Replacements in a nanobody against a FeoA family protein

The target is a FeoA family protein from Synergistota, possibly just one domain of it. FeoA proteins take part in bacterial ferrous iron uptake.

Target sequence: MGMAKETRLSELAPGIAARVTGVEGDKDLRRRVLDMGLVPGTEVRVQRRAPLGDPVSVVFRGYELSLRLPEAQSVRVALCGGGCGGCGGCGGCR

Starting nanobody (VHH): QLQLQESGPGLVKPSETLSLTCTVSGGSIGSQDVIEGWIRQPPGKGLEWIGHIYDGQFPMYNPSLENRVTISVDTSKNQFSLKLSSVTAADTAVYYCARADYNYYGSSAFDYRGQGTLVTVSS

Predicted complex (target, then binder):
Amino acid sequence: MGMAKETRLSELAPGIAARVTGVEGDKDLRRRVLDMGLVPGTEVRVQRRAPLGDPVSVVFRGYELSLRLPEAQSVRVALCGGGCGGCGGCGGCR
Amino acid sequence: QLQLQESGPGLVKPSETLSLTCTVSGGSIGSQDVIEGWIRQPPGKGLEWIGHIYDGQFPMYNPSLENRVTISVDTSKNQFSLKLSSVTAADTAVYYCARADYNYYGSSAFDYRGQGTLVTVSS
Repeated sequence: MGMAKETRLSELAPGIAARVTGVEGDKDLRRRVLDMGLVPGTEVRVQRRAPLGDPVSVVFRGYELSLRLPEAQSVRVALCGGGCGGCGGCGGCR
Repeated sequence: QLQLQESGPGLVKPSETLSLTCTVSGGSIGSQDVIEGWIRQPPGKGLEWIGHIYDGQFPMYNPSLENRVTISVDTSKNQFSLKLSSVTAADTAVYYCARADYNYYGSSAFDYRGQGTLVTVSS
């Protein structure tokens, strides 16, 4: 499979889906984010962002969760790569 | 060079718990950004992801198995383990332990895999 572009969850526009590839930050921040269930392999979708960019609302595993900006900045994600479809299938079409 | 070796019983009775251990040599386990996990291949079928554990602390399991599966890490022995409870004949498979050092995208993204061990569930 071609390489998916890696970015941060904080950089995703509403409606964009991605897969968590890792979590950065100090020990306490990483623990909070991982305890929320944002473990590598998790598929997430940004639902909406507050006007000031904080909080960021995401959906994963059927749950909606609000993240503060530092939390969203700590989450590495890979966009679903080229081709047709989203993260849940064979790559996306654009 | 980093190597993974599965160990555990090759025969398990129905309704009991399948228990396997993966011993890692040539590298540390449970470190930041390390994923250790288990996959299996039933006879005549493709690979099935069982689950993994990130940073040695944060598990994620295949939803079809998650109520029966536990993955754990013992850093003092450089081992990680699989327990799969209430097994049936459908759990007969070759079991592989596996590891990825960043950029996990599912079972096919593992960088290292053991040789595999056949576990048969039978009376």

The site combines helical target residues such as R30 and L34, the strand residues R19 to V23, G41, T42 and R76, and loop residues including E6, V39, P40, R61 and R94. Numbering is sequential along each chain, with no antibody scheme. All structures, and all judgments of whether binding rises, falls or holds, are computed rather than measured.

1. Under D33Y+Q57R, predicted affinity drops below that of the start, our first running best. The binder loses an acid in CDR1 and gains a positive charge in CDR2. Neither design has a reliable pose on the target, so contacts cannot explain the drop.

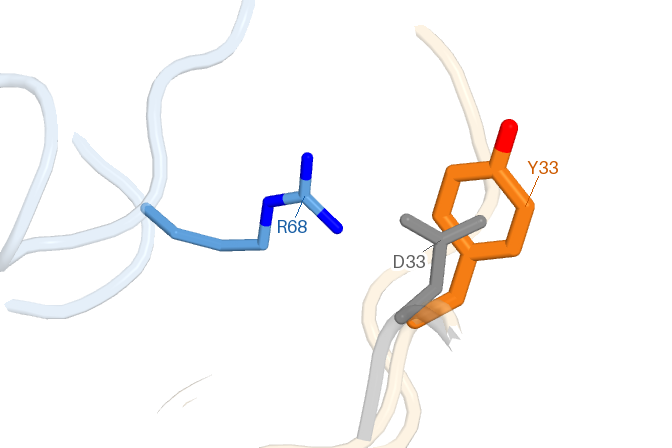
D33Y near target R68, with the old binder overlaid on the new pose (old side chain gray, new orange, target residues blue). In every panel, a dashed line is a polar contact in that particular model; some don't hold up in repeat predictions, and the text doesn't count them.

2. Y54K is expected to weaken binding. A CDR2 aromatic ring gives way to a flexible, charged chain. Lost packing is plausible, but there is no trustworthy pose to check.

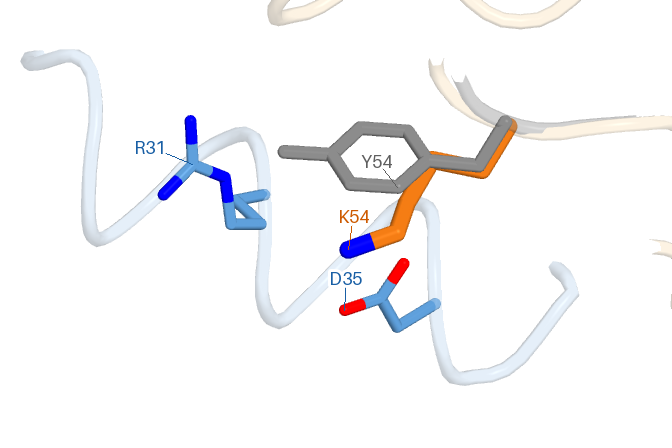
Y54K near target R31 and D35, overlaid on the mutant's pose.

3. With Y102R on the binder, predicted affinity decreases relative to the running best. This also trades an aromatic for a cation, now in CDR3, and the binding geometry remains unresolved.

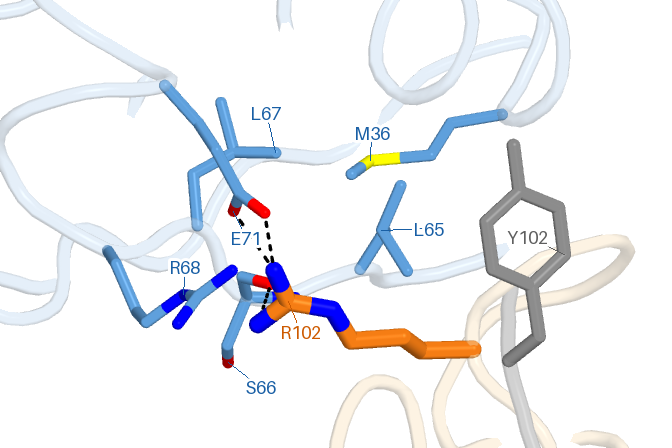
Y102R near target M36, L65 to R68 and E71, overlaid on the mutant's pose.

4. Given F58M, the binder is predicted to bind worse. Methionine keeps this CDR2 position hydrophobic, so the ring's shape may matter, though neither pose is firm enough to tell.

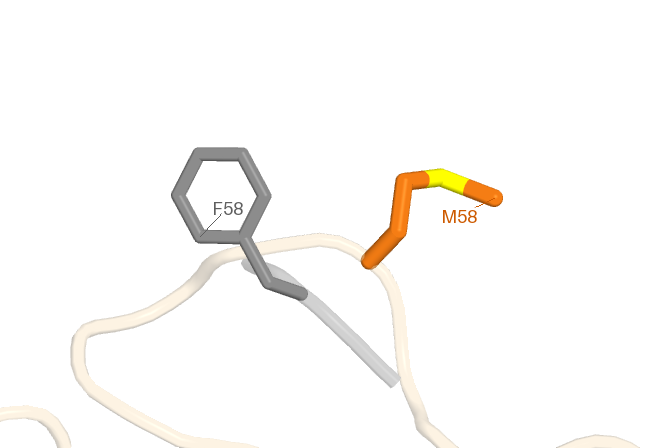
F58M overlaid on the mutant's pose, with no target residue close enough to draw.

5. Once F58K is made, the modelled interaction is undermined. Placement is again uncertain, but two flexible replacements, one neutral and one charged, both suggest a preference for phenylalanine.

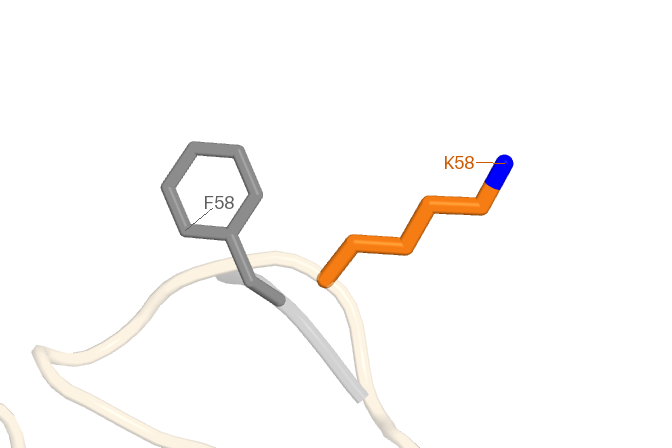
F58K overlaid on the mutant's pose, with no target residue in range.

6. Under Y54L, computed affinity moves downward. As with lysine, there are no dependable contacts to read. Hydrophobicity alone apparently cannot stand in for the tyrosine's ring and hydroxyl.

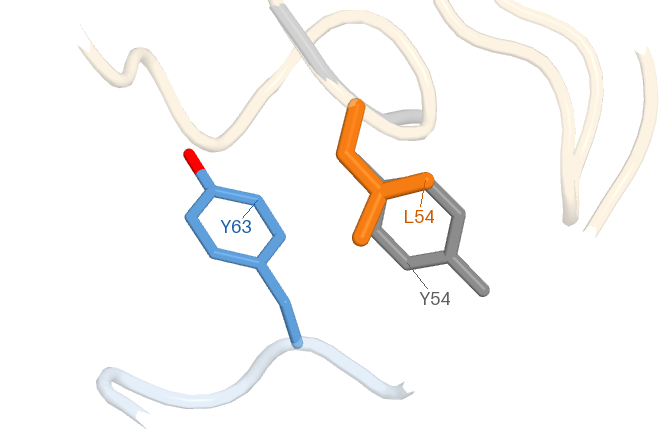
Y54L near target Y63, overlaid on the mutant's pose.

7. N103S is expected to weaken binding. The CDR3 side chain gets shorter while staying polar, and without a settled pose the cause stays open.

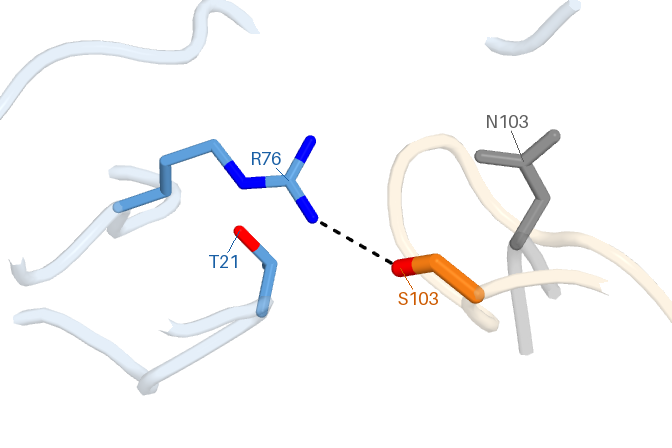
N103S near target T21 and R76, overlaid on the mutant's pose.

8. With S107I, predicted affinity increases, and this mutant becomes the running best. The binder now has a credible pose, although the new CDR3 isoleucine only grazes target G92. That hardly explains the gain; perhaps the branched side chain restricts the loop's shape.

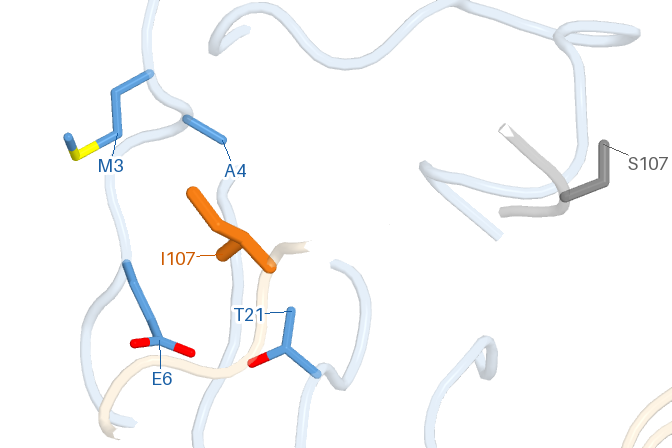
S107I near target M3, A4, E6 and T21, overlaid on the mutant's pose.

9. Given Y105L, the binder is expected to bind about as well as before. In CDR3, Y105 brushes target M3, E6 and T21. With leucine the pose shifts, the side chain rests against T21, and the backbone hydrogen bonds to that of target G91. The new contacts bring no clear advantage, so tyrosine stays.

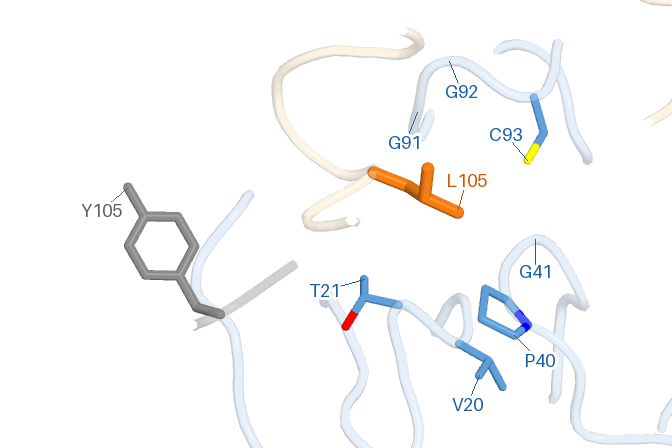
Y105L near target T21, P40 and G91 to C93, overlaid on the mutant's pose.

10. Once Q32D is made, the predicted interaction is essentially preserved. Q32 in CDR1 lies against target R30, and aspartate keeps that contact while adding salt bridges to target K27 and R30. The cost of stripping water from the charges may cancel their attraction. The replacement is not kept.

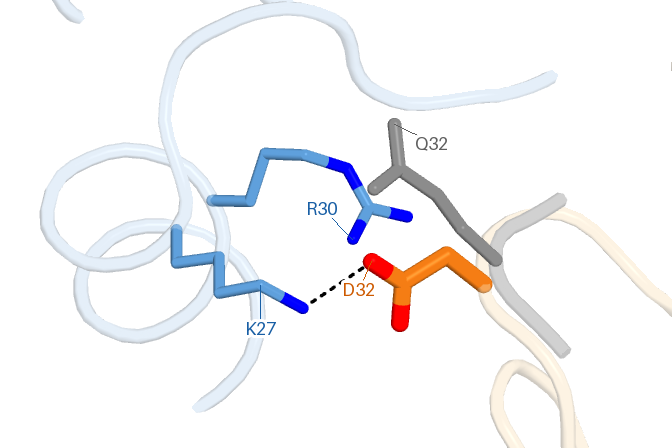
Q32D with target K27 and R30.

11. Under Y105H+D111E, predicted affinity moves upward, and both CDR3 replacements join S107I in the running best. Histidine packs against target T21, which tyrosine only skimmed, while neither acid at 111 holds a lasting target contact. It is tempting to credit histidine, but leucine also packs there without a gain, and neither replacement is tested alone.

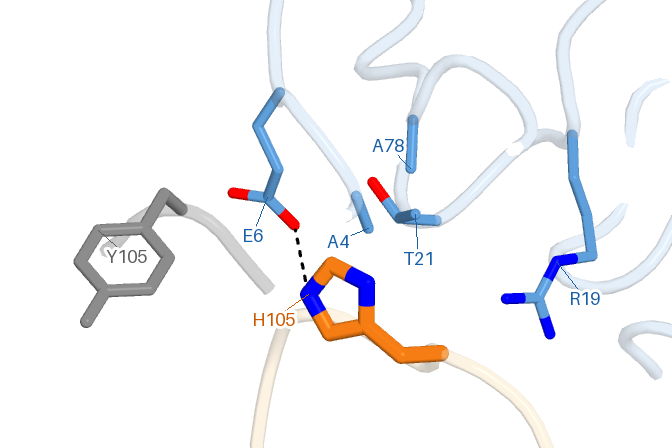
Y105H near target E6, R19 and T21, overlaid on the mutant's pose.

12. F58G+G106A is expected to weaken binding greatly. In the running best, F58 covers the hydrophobic target residues L34 and V39, while G106 in CDR3 lightly touches target R19, C93 and R94. The mutant has no reliable pose. Losing the ring would fit mutants 4 and 5, though the added methyl at 106 may contribute.

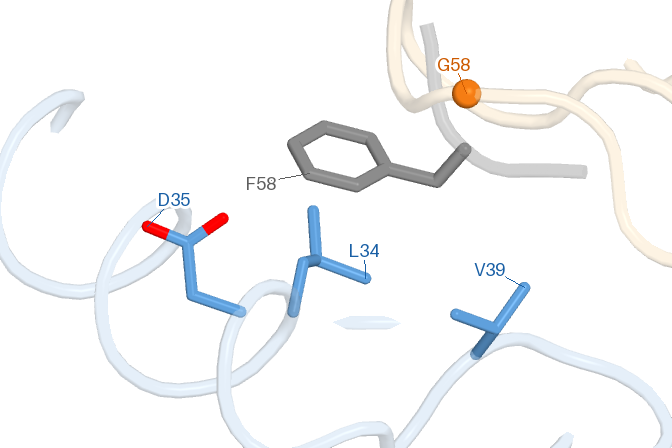
F58G overlaid on the earlier pose, near target L34, D35 and V39.

13. With D55W, computed affinity falls far below the running best. D55 in CDR2 forms a salt bridge with target R30, whereas the tryptophan mutant cannot be placed with confidence. Losing the charge pair, adding bulk, or both could be responsible.

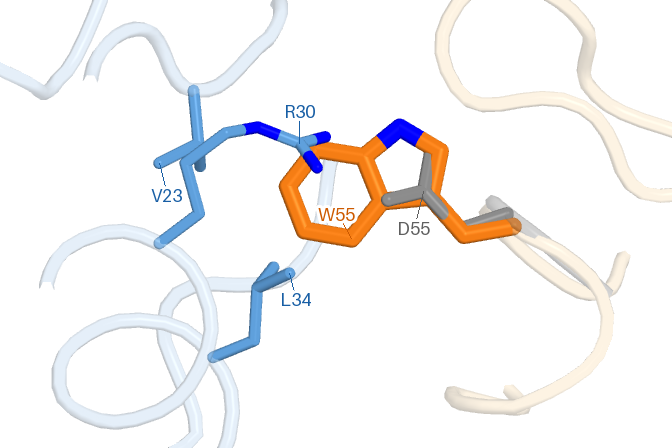
D55W overlaid on the earlier pose, near target V23, R30 and L34.

14. Given M60H, the binder is predicted to bind far worse. M60 in CDR2 lies against target G41 and T42, and with histidine the pose becomes uncertain. A flexible, nonpolar chain probably follows this surface better than a rigid, polar ring.

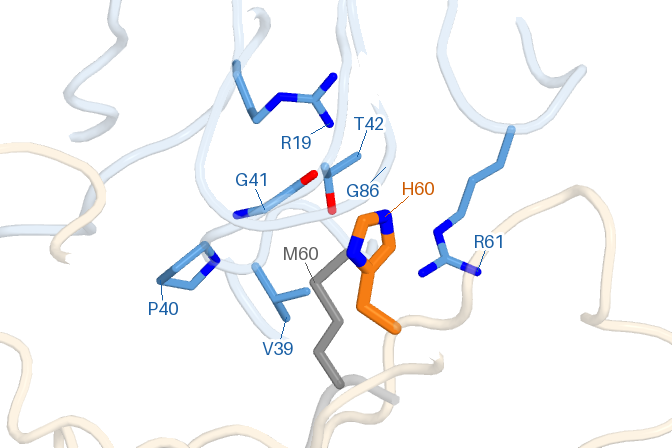
M60H with target V39 to T42 and R61.

15. Once N103G is made, the modelled interaction is greatly strengthened, and the replacement is carried forward. Asparagine hydrogen bonds to target E6 and R76, while glycine makes only glancing contact with target T21 and R76. However, the binder's neighbouring Y104 gains packing against target R19. Since serine did worse, albeit in the starting background, the benefit may come from glycine's backbone freedom more than from simple shortening.

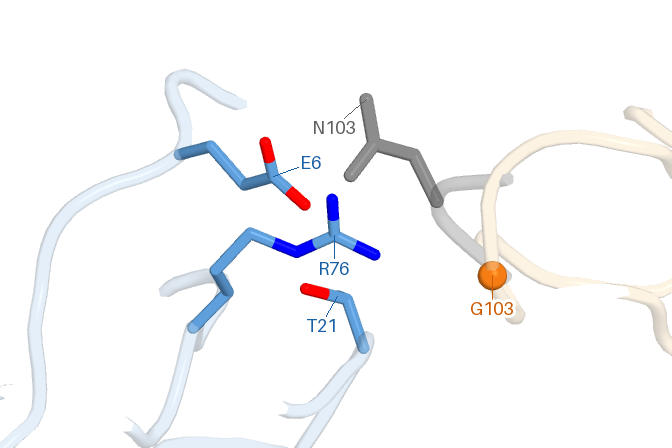
N103G with target E6, T21 and R76.

16. Under D33Y+M60Y, predicted affinity drops sharply, and no dependable pose remains. D33 sits near the like charge of target E24 but also forms a salt bridge with target R76, so tyrosine removes an attraction along with a possible repulsion. M60, which rests on target G41, again becomes a ring. Either replacement could do the damage.

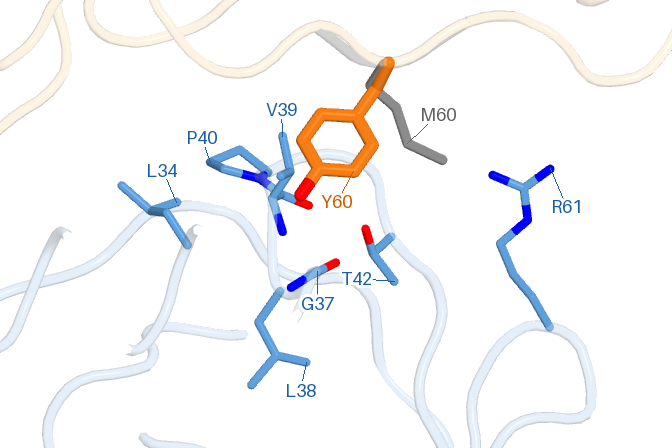
M60Y overlaid on the earlier pose, near target V39, P40, T42 and R61.

17. G103D+I107E is expected to weaken binding severely. Beforehand, G103 grazes target T21 and R76, and I107 shares a backbone hydrogen bond with target R94; afterwards the placement is unreliable. Acids might seem suited to those arginines, but they may disturb the shape of CDR3. Their separate effects are unknown.

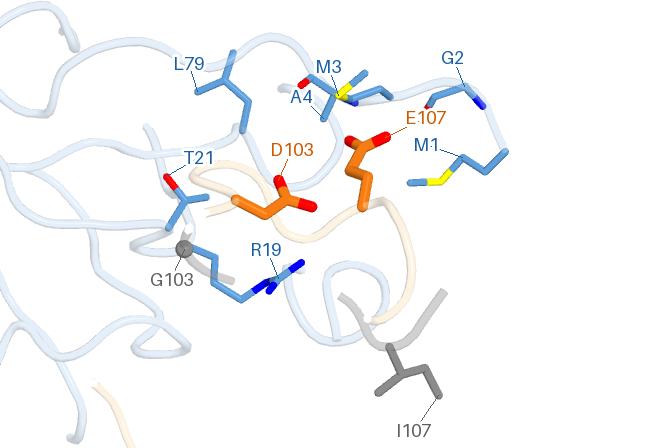
G103D+I107E overlaid on the earlier pose, near target M1 to A4, R19 and T21.

18. With P59M, predicted affinity roughly matches the running best, which keeps its proline. Either residue at this CDR2 position only just reaches target V39, which may explain the tolerance. The salt bridge from framework E66 to target R61 disappears without an evident net cost.

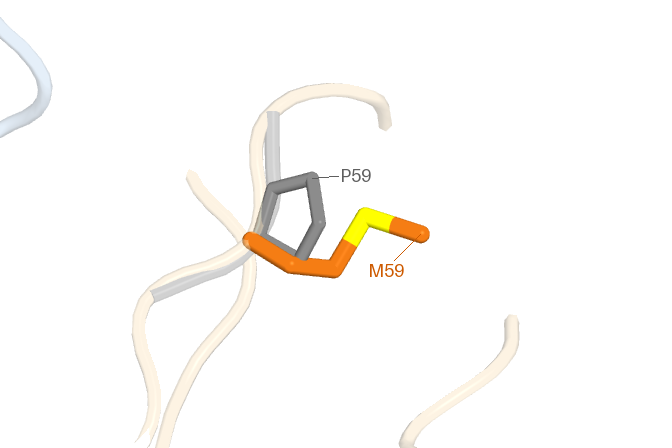
P59M, with no target residue near enough to show.

19. Given G106D, the binder is predicted to bind worse, so glycine stays. Its light contacts with target R19, C93 and R94 become equally light ones with R19 and G89. Aspartate gains no salt bridge, and it may crowd or strain the loop.

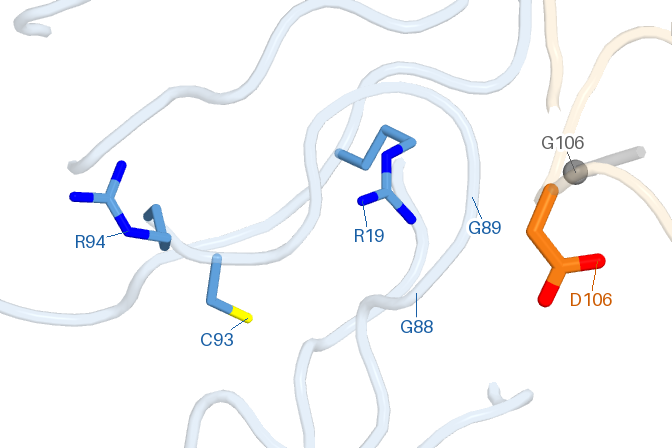
G106D with target R19, G88, G89, C93 and R94.

The best design overall is mutant 15, which carries N103G+Y105H+S107I+D111E, all in CDR3. It is predicted to bind far better than the start, with a confidently modelled interface.

Final sequence: QLQLQESGPGLVKPSETLSLTCTVSGGSIGSQDVIEGWIRQPPGKGLEWIGHIYDGQFPMYNPSLENRVTISVDTSKNQFSLKLSSVTAADTAVYYCARADYGYHGISAFEYRGQGTLVTVSS

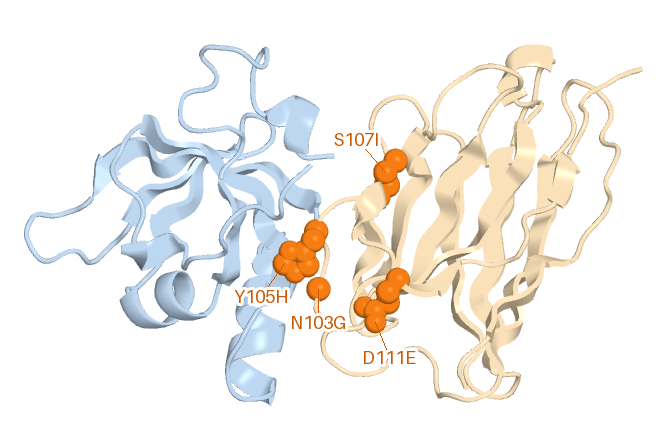
The final complex, with the target pale blue, the binder pale orange and side chains that differ from the start as orange spheres.

For this target, the predictions favor a CDR2 with aromatics at 54 and 58. Y54 packs against target G22, L34 and P40 and hydrogen bonds to R30 and the V23 backbone, while F58 covers L34 and V39. They also favor an acid at 55 facing target R30 and a flexible, nonpolar methionine at 60 over target G41. Around these, H52 hydrogen bonds to the backbone of target P40, and D33 in CDR1 pairs with target R76.

In CDR3, the predictions favor glycine at 103 and 106, and isoleucine at 107, whose backbone bonds to target R94. Y104 packs against target R19, P40, G41 and R94 and pairs its backbone with T21, on which H105 also rests. Binder positions 32, 59 and 105 appear to tolerate some variation. The results argue against removing the CDR2 aromatics, putting rings at 55 or 60, or adding acids to the contacting part of CDR3 merely because target arginines are nearby.